Target, the Brassica protein BnaC03g49230D (possibly a single domain of it): MGANINWKKHVWNLDCAPKVKHFSWKVLKRALPVGERLVERHINADPKCKRCGENESITHLLFHCQFAQKVWLLAPFVTDVDFRGIIDLLASWPSLCSQKCSPPTGISSGALFPWILWVLWKARNKFVFEGFSATPEDTLSSAIGLAREWSTSSKPDQMQLGAKMLMLQD

Starting antibody Fv, heavy and light variable domains: VH: QVQLQQSGAELVKPGASVKISCKASGVDFTKNDMNWVKQRPGKGLEWIGQIDPERGYTNYNGKFKGKATLTADKSSSTAYMQLSSLSSEDSAVYFCAREPDEPALFALAYWGQGTSVTVSS VL: DIQMTQTTSSLSASLGDRVTISCRASQDIDSDLNWYQQKPDGTVKLLIYYASTLQSGVPSRFSGSGSGTDYSLTISNLEQEDIATYFCQQDEDYPLTFGGGTKLEIK

Co-folded model of the target and the binder:
């Protein structure tokens, strides 16, 4: 048995928008390899990844595809984490939620990770449905921007003060 | 073939409660959320909320907190919505709707036939 | 909340016509825009998701376009069965929200 997930701590208390929490819940739910689910999944086999031709499971989309690996490699985490080695997402999730970002980002512990999942999903959709190939660098920058934007929106007094100081300097 | 079969029309008095059912077939009931949508004549469609049938977690539109209560029964593949303290503004057709099983899609691909609720004054 | 606006509430057209229904979001929804058809009997079905991708089983005379805040549904070669009300809906952020609907009638 891998690590037990604390749904409240590791999903519902994540420092991100409710839509990203719901996406994270769907990611974990769809990644669970239970016996009944394995039989049902064979009825509806995963489609091929449009980027690389491998089966596009949720863990492939978010971690194992070379595009995803490049995004995770670029991520500004304090500690190196080998996201390529994630085999059991449920067992790895608590560690992913505790990843600390480099101090210059202004992003609290565990706050960047769910946005990276979100932007990987967004980039995959733009590629599959629009033919648009985002770079891993721009995809990560999007996650960082969204995480900062959410943090400042959740603490409006601090953001309002900081914004006024920046405007006064210019 | 995915089907969402809703319970029949309801005629209820003001102040009462009503419970609408939505039975899913042709799909893994617990894999995705069940959504509920209200339609009043002239007011369009309003999303009420969603429930995770596996774990019971709910996410409500703030307009419907305290009015709607979403539940699910995994053993019967049935979702329920209870509407409380009914008033004339609750007279509407109520739909259940569901996302497809594909991991990248959140559109409401499957809809029930609708349940008419009429609150008579 | 993200507000979805369909300024045209009803529209009349002839069989064989090309019809365009507009939808505007109050903020950028990043193509997370779906179109639904509600027939006169009240049944609802998904036509288009992610702004322009056709749902399985939907005739190719339906198409979707747009980005950012402005989106459109186009029906080419209008047929009798296309008499319905058409709703846009965003799934970018909660709460999920719908446009007011555009009722299409055949002259």
């Amino acid at each position: 048995m891998g690590a037990n997930i604390n749904w409240k701590k590791h999903v519902w208390n994540l420092d991100c928008a409710p839509k990203v929490k719901h996406f994270s819940w769907k990611v974990l739910k769809r990644a669970l390899p239970v016996g009944e689910r394995l039989v049902e999944r064979h009825i509806n086999a995963d489609p091929k990844c449009k980027r690389c031709g491998e089966n596009e499971s949720i863990t492939h989309l978010l971690f194992h595809c070379q595009f995803a690996q490049k995004v995770w490699l670029l991520a500004p985490f304090v500690t190196d984490v080998d996201f390529r080695g994630i085999i059991d997402l449920l067992a790895s999730w608590p560690s992913l939620c505790s990843q600390k970002c480099s101090p210059p980002t202004g992003i609290s512990s565990g706050a960047l990770f769910p946005w990276i999942l979100w932007v990987l999903w967004k980039a995959r959709n733009k590629f599959v449905f629009e033919g648009f190939s985002a770079t891993p660098e721009d995809t990560l920058s999007s996650a960082i921007g969204l995480a900062r934007e959410w943090s400042t929106s959740s603490k409006p007094d601090q953001m309002q003060l900081g914004a006024k100081m920046l405007m006064l300097q210019d | 073939q995915v089907q969402l079969q809703q319970s029949g029309a309801e005629l209820v008095k003001p102040g009462a409660s009503v419970k609408i059912s939505c039975k899913a077939s042709g799909v893994d009931f617990t894999k995705n959320d069940m959504n509920w949508v209200k339609q009043r004549p002239g007011k369009g469609l309003e999303w009420i909320g969603q429930i995770d049938p596996e774990r019971g977690y709910t996410n409500y539109n703030g307009k419907f907190k305290g009015k709607a209560t979403l539940t699910a029964d995994k053993s019967s593949s049935t979702a329920y919505m209870q509407l409380s303290s009914l008033s004339s503004e609750d007279s509407a057709v109520y739909f259940c709707a569901r996302e497809p099983d594909e991991p990248a899609l959140f559109a409401l691909a499957y809809w029930g036939q609708g349940t008419s609720v009429t609150v008579s004054s | 909340d993200i507000q979805m606006t369909q300024t045209t509430s009803s529209l009349s057209a002839s069989l064989g016509d090309r019809v365009t229904i507009s939808c505007r979001a109050s903020q950028d929804i990043d193509s997370d825009l779906n179109w639904y058809q509600q027939k006169p009997d009240g049944t609802v079905k998904l036509l288009i998701y992610y702004a322009s991708t056709l749902q399985s089983g939907v005739p190719s005379r339906f198409s979707g376009s747009g980005s950012g805040t402005d989106y459109s549904l186009t029906i080419s070669n209008l047929e009798q069965e296309d008499i319905a009300t058409y709703f846009c809906q965003q799934d970018e952020d909660y709460p999920l929200t719908f446009g007011g609907g555009t009722k299409l009638e055949i002259k």

The site is helical, mixing basic target residues such as Lys26, Arg30 and Lys122 with aromatic ones such as Phe23, Trp121 and Phe129. Antibody residues are labelled heavy or light and numbered sequentially along each chain; unlabelled residues belong to the target. All structures and binding effects here are predicted by computation, and none is measured. Each candidate is compared with the template, the best design so far.

### Heavy position 50

With heavy p.Gln50Tyr, computed binding goes down. The CDR-H2 glutamine has no steady target contact, whereas tyrosine packs against His22. The pose shifts, however: heavy Asn32 and heavy Glu102 lose their hydrogen bonds to Arg30, and heavy Phe106 leaves Trp121. These losses probably outweigh the new contacts.

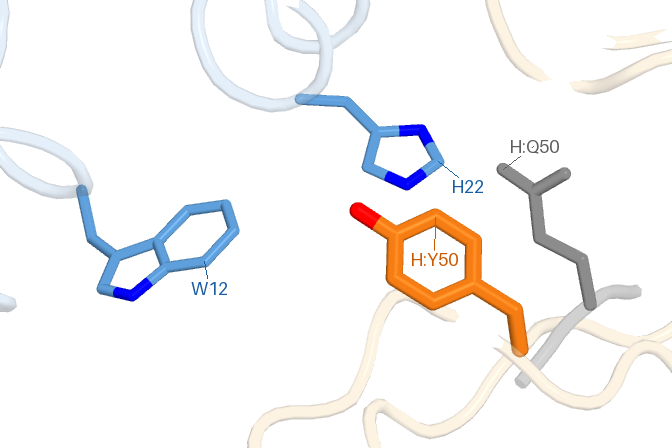
Heavy p.Gln50Tyr near Trp12 and His22, with the old side chain gray, the new one orange and target residues blue. Only one of the repeated predictions is pictured each time, with dashes for its possible hydrogen bonds; the text goes by what most predictions agree on, which may be fewer bonds.

### CDR-H3 and the light loops

Heavy p.Pro100Val + p.Phe106Tyr with light p.Tyr50His + p.Glu92Lys sharply reduces predicted binding. No reliable pose emerges. In the template, heavy Phe106 lies against Phe23, Lys26 and Trp121, light Tyr50 against Asn125, Phe129 and Glu130, and light Glu92 pairs with Lys19 and Lys122. Charge reversal beside these lysines may contribute, but the replacements cannot be separated.

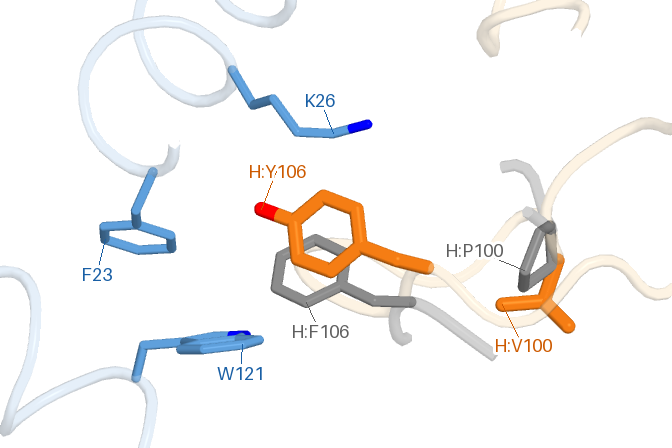
Heavy p.Phe106Tyr + p.Pro100Val with Phe23, Lys26 and Trp121.

### Light position 93

Light p.Asp93Glu leaves predicted binding essentially unchanged. Both acids rest against Lys19 from CDR-L3, so the extra methylene appears to add little. The template stays.

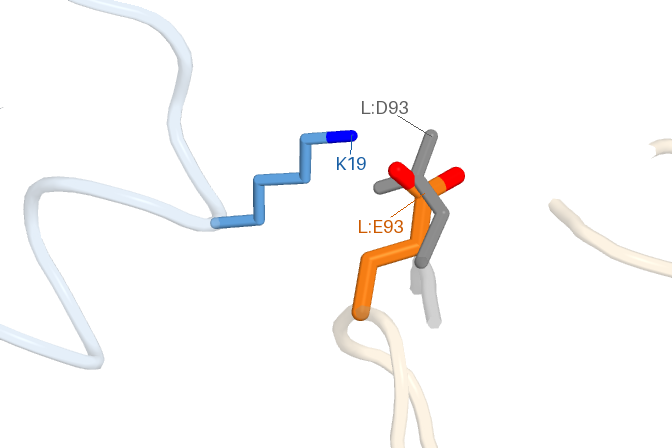
Light p.Asp93Glu beside Lys19.

### Heavy aromatics and light acids

For heavy p.Tyr57Phe + p.Phe106Asp with light p.Asp30Glu + p.Asp93Ile, the modelled interface deteriorates severely. Without a dependable pose, new contacts cannot be assigned. The aspartate is a plausible cause, putting a small charged group where a ring meets Phe23 and Trp121, though it is not tested alone.

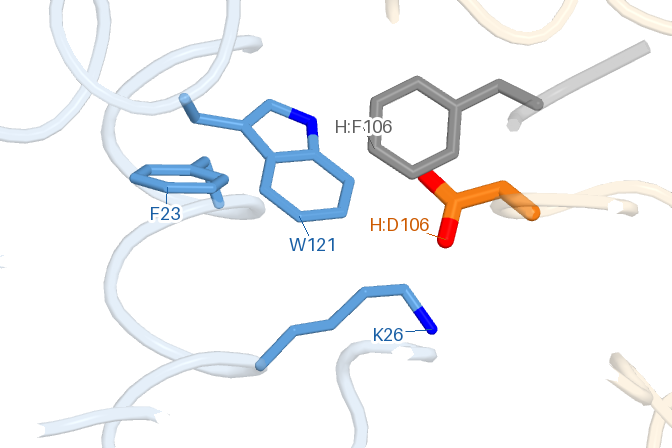
Heavy p.Phe106Asp with Phe23, Lys26 and Trp121.

### Light position 32

Predicted binding is reduced by light p.Asp32Phe. The CDR-L1 aspartate forms a salt bridge with Lys122, which phenylalanine trades for packing on Trp121. Despite contacts gained elsewhere, the charge pair seems to be worth more than the ring.

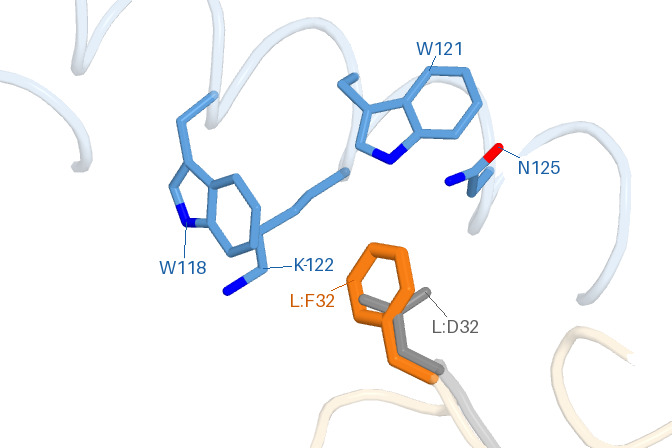
Light p.Asp32Phe near Trp118, Trp121, Lys122 and Asn125, with the old binder laid onto the new pose.

### Heavy position 32

Heavy p.Asn32Met makes no appreciable difference to computed binding. In CDR-H1, a hydrogen bond to Arg30 gives way to packing against the same residue, and the heavy Glu102 backbone loses its bond to that arginine. Nonpolar contact may roughly compensate. The replacement is not kept.

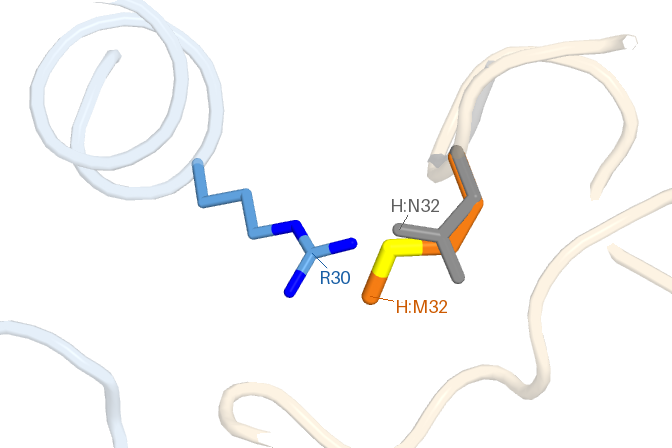
Heavy p.Asn32Met beside Arg30, with the old binder laid onto the new pose.

### Heavy position 103

With heavy p.Pro103Ser, computed binding goes up. Like proline, this CDR-H3 serine touches Ile58 and bonds to Arg30 through its backbone, but it also hydrogen-bonds to the Ile58 backbone. That added polar link, which proline cannot donate, probably explains the gain. This candidate becomes the template.

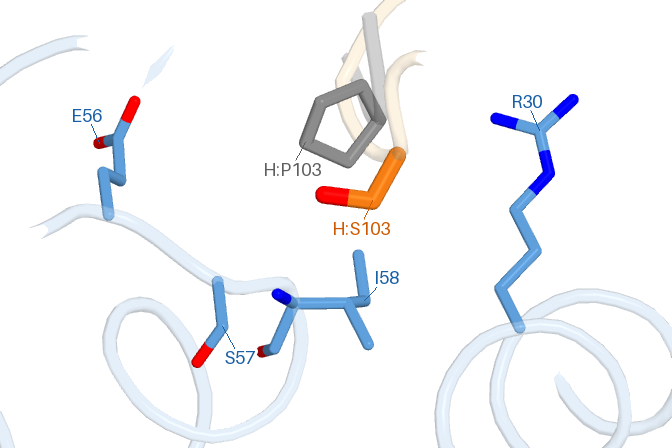
Heavy p.Pro103Ser among Arg30, Glu56, Ser57 and Ile58.

### Across the heavy loops

Heavy p.Asp33Gln + p.Tyr57Ile + p.Ser103Ile + p.Ala104Trp greatly reduces predicted binding. Heavy Gln33 lacks the salt bridge that the template's aspartate makes with Lys29, and heavy Ile103 gives up the serine's hydrogen bonds. Heavy Trp104 meets Trp121, as alanine does. The pose moves and further CDR-H3 links to Arg30 disappear, suggesting that the added bulk displaces the loop.

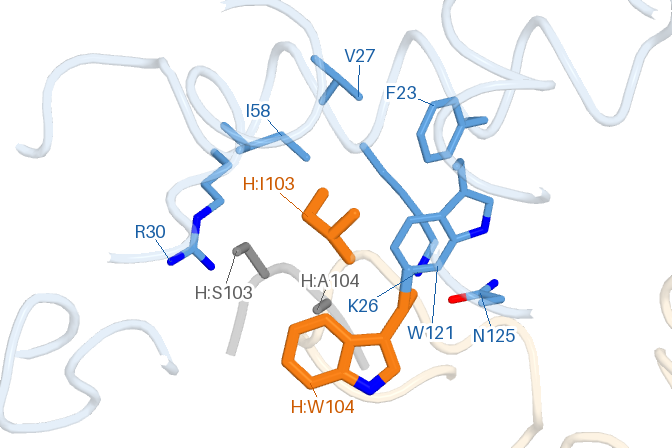
Heavy p.Ser103Ile + p.Ala104Trp with Phe23, Lys26, Arg30, Ile58 and Trp121.

### Charged replacements in both chains

Computed binding goes down steeply for heavy p.Arg55Asp + p.Ala104Glu + p.Phe106Asp with light p.Ser31Lys. The pose is too uncertain to interpret. In the template, heavy Ala104 and heavy Phe106 both contact Trp121, so acids may be ill suited to this aromatic patch, even on a basic target. No single replacement can be blamed.

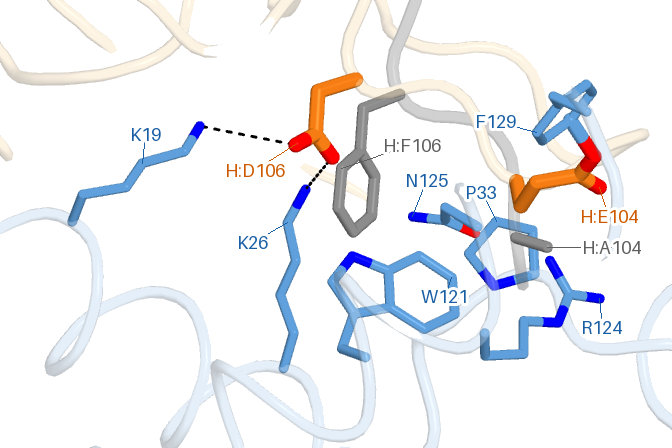
Heavy p.Ala104Glu + p.Phe106Asp with Lys19, Lys26, Trp121 and Arg124.

### CDR-H2 and CDR-H3

The modelled interface improves with heavy p.Arg55Ile + p.Pro100Asp + p.Glu102Asp + p.Leu105Phe. In a shifted pose, heavy Ile55 reaches Trp12 as well as the arginine's partner, Trp7. Heavy Asp100 bonds to Arg30 through its backbone, where proline only grazes it. Heavy Asp102 exchanges a backbone bond to Arg30 for a salt bridge with Arg41, and heavy Phe105 exchanges one for packing on Trp121, Asn125 and Phe129.

Nonpolar groups thus meet aromatics while an acid meets an arginine, a plausible basis for the gain, although individual contributions are unresolved. The whole set enters the template.

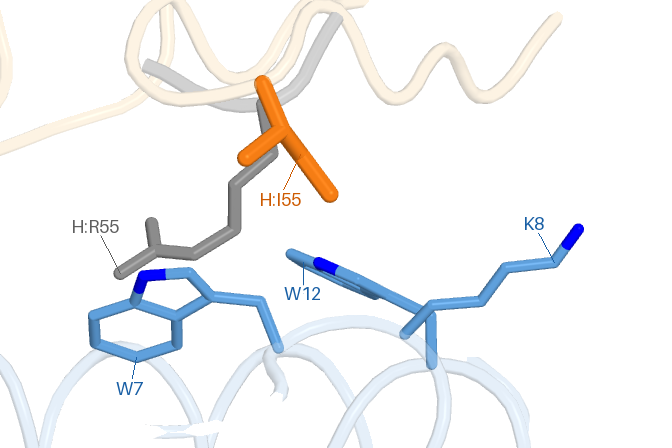
Heavy p.Arg55Ile near Trp7, Lys8 and Trp12, with the old binder laid onto the new pose.

### CDR-H2 and CDR-L1

Predicted binding is about the same after heavy p.Gln50Asn + p.Tyr57His + p.Asn59Thr with light p.Asp30Trp. The hydrogen bond to His22 passes from heavy position 50 to heavy Thr59, and heavy His57 maintains the Trp12 contact. Light Trp30 lies against Lys122 and Lys126 in place of the aspartate's salt bridges. Gains and losses may cancel, and the template is retained.

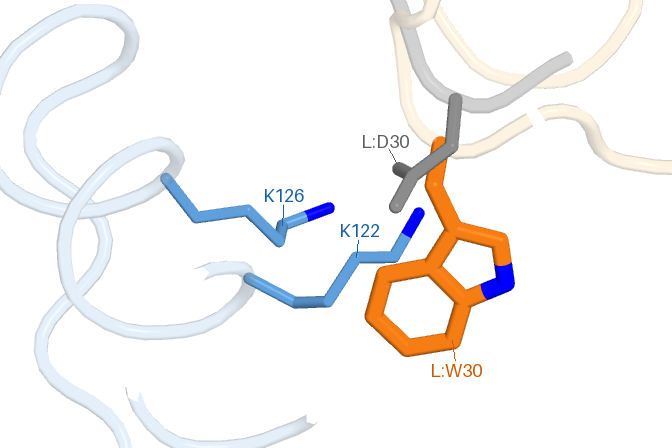
Light p.Asp30Trp beside Lys122 and Lys126.

### Heavy position 104

Predicted binding is improved by heavy p.Ala104Leu. Alanine reaches only Trp121, while leucine also packs against Phe23, Lys26 and Val27, and heavy Asn32 regains a hydrogen bond to Arg30. A medium-sized aliphatic side chain appears to fill this largely hydrophobic space well. The leucine is carried into the template.

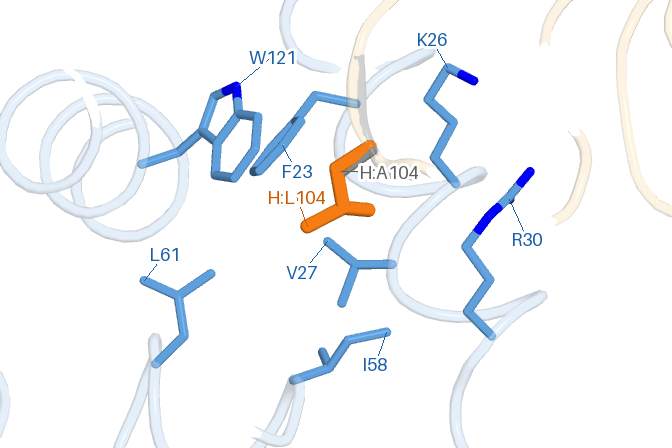
Heavy p.Ala104Leu among Phe23, Lys26, Val27, Ile58, Leu61 and Trp121.

### Heavy positions 31, 32, 57 and 106

Under heavy p.Lys31Trp + p.Asn32Trp + p.Tyr57Val + p.Phe106Tyr, the modelled interface deteriorates. The tryptophans both pack on Lys29, but the asparagine's hydrogen bonds to Lys26 and Arg30 vanish, as does the heavy Asp100 backbone bond to Arg30. Heavy Val57 still meets Trp12, and heavy Tyr106 bonds to the backbone of Lys19 and Phe23. These additions apparently fail to repay the lost polar contacts.

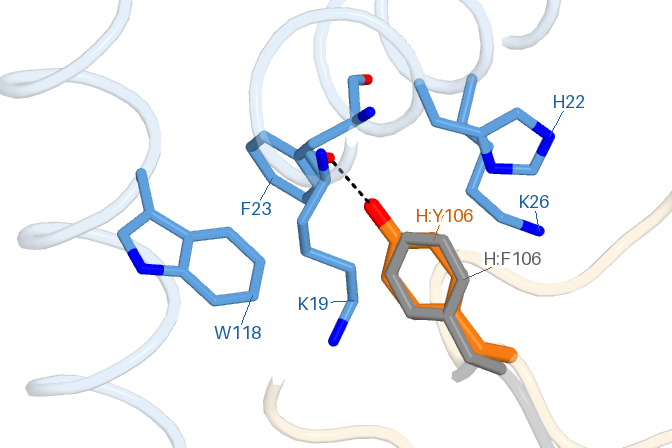
Heavy p.Phe106Tyr with Lys19, His22, Phe23, Lys26 and Trp118.

### Heavy position 31

Computed binding holds steady with heavy p.Lys31Arg. Lysine rests on Arg30, close to the like charge of Arg37. Arginine bonds to the Lys29 backbone but sits near Arg30, which loses several hydrogen bonds to the heavy chain. The exchange seems even and is not adopted.

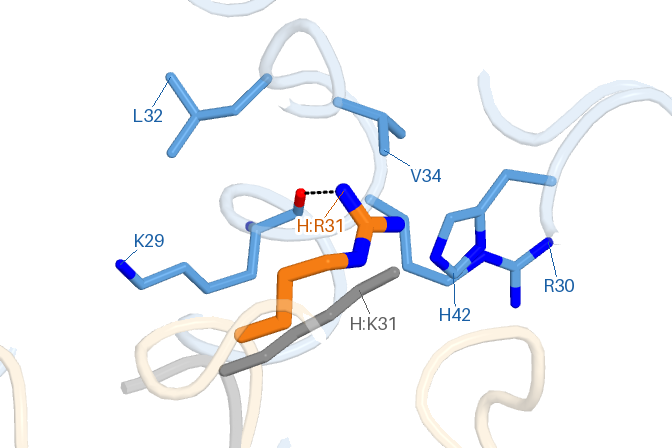
Heavy p.Lys31Arg near Lys29, Arg30, Leu32, Val34 and His42.

### Light position 92

After light p.Glu92Leu, predicted binding is effectively unchanged. The salt bridge with Lys122 goes, and leucine only brushes Lys19, Trp118 and Lys122. The contacts do not explain this tolerance, though light Asp30 and light Asp32 also pair with Lys122 in the template. The glutamate stays.

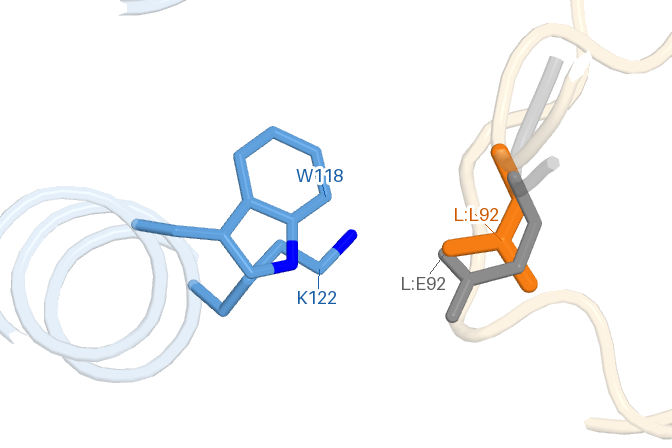
Light p.Glu92Leu beside Trp118 and Lys122.

### Heavy positions 32, 54, 101 and 104

Heavy p.Asn32Tyr + p.Glu54Ile + p.Asp101Trp + p.Leu104Val brings a large fall in computed binding. Heavy Tyr32 loses the hydrogen bonds to Lys26 and Arg30, and heavy Ile54 the salt bridge with Lys29. Heavy Trp101 engages His42 instead of Arg30. The shorter heavy Val104 touches Ile58 and Trp121 but misses Phe23, Lys26 and Val27. Polar and hydrophobic losses probably combine.

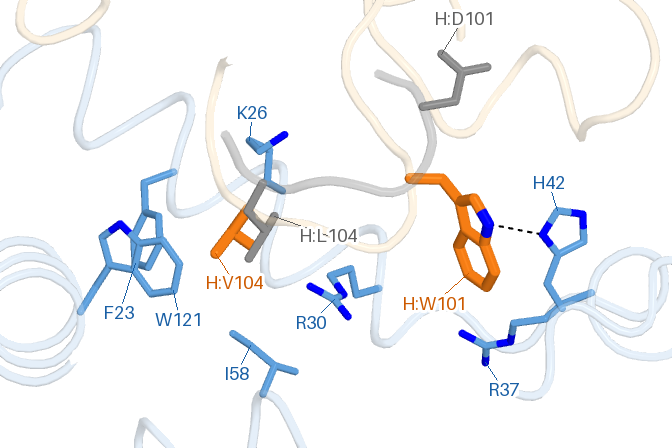
Heavy p.Leu104Val + p.Asp101Trp with Phe23, Lys26, Arg30, His42, Ile58 and Trp121.

### The resulting design

The best design carries heavy p.Arg55Ile + p.Pro100Asp + p.Glu102Asp + p.Pro103Ser + p.Ala104Leu + p.Leu105Phe, with the original light chain. Its interface is confidently modelled, and predicted binding is greatly improved over the start.

Final sequence: VH: QVQLQQSGAELVKPGASVKISCKASGVDFTKNDMNWVKQRPGKGLEWIGQIDPEIGYTNYNGKFKGKATLTADKSSSTAYMQLSSLSSEDSAVYFCAREDDDSLFFALAYWGQGTSVTVSS VL: DIQMTQTTSSLSASLGDRVTISCRASQDIDSDLNWYQQKPDGTVKLLIYYASTLQSGVPSRFSGSGSGTDYSLTISNLEQEDIATYFCQQDEDYPLTFGGGTKLEIK

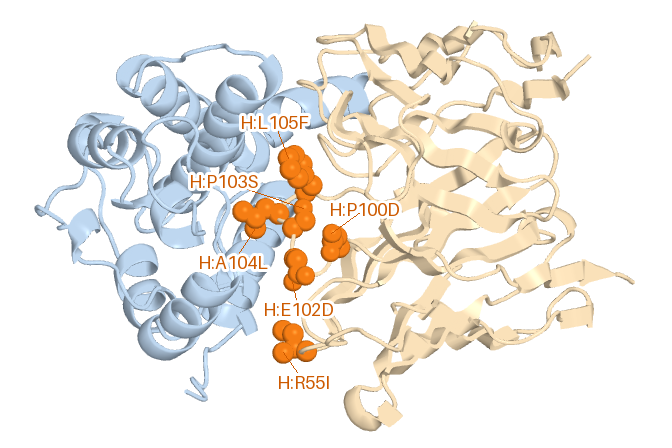
The whole final complex, with the target pale blue, the binder pale orange and side chains that differ from the start as orange spheres.

The predictions favor a hydrophobic CDR-H3 segment surrounded by polar contacts. Heavy Leu104, Phe105 and Phe106 together cover Phe23, Val27, Trp121 and Phe129, with the leucine supported by a single replacement. Heavy position 103 suits a small hydrogen-bonding serine, and the backbone of heavy Asp100, Asp101 and Ser103 holds Arg30. Heavy Ile55 and Tyr57 supply nonpolar surface to the patch formed by Trp7 and Trp12.

Around this core, acids meet lysines: heavy Glu54 pairs with Lys29, heavy Glu99 with Lys26, and light Asp32 with Lys122. Light positions 92 and 93 and heavy position 31 tolerate the single replacements tried. The predictions argue against tyrosine at heavy position 50 and phenylalanine at light position 32. Less certainly, because the evidence comes from combined replacements, they also disfavor acids at heavy positions 104 and 106, and bulky residues that cost the heavy loops their hydrogen bonds to Arg30.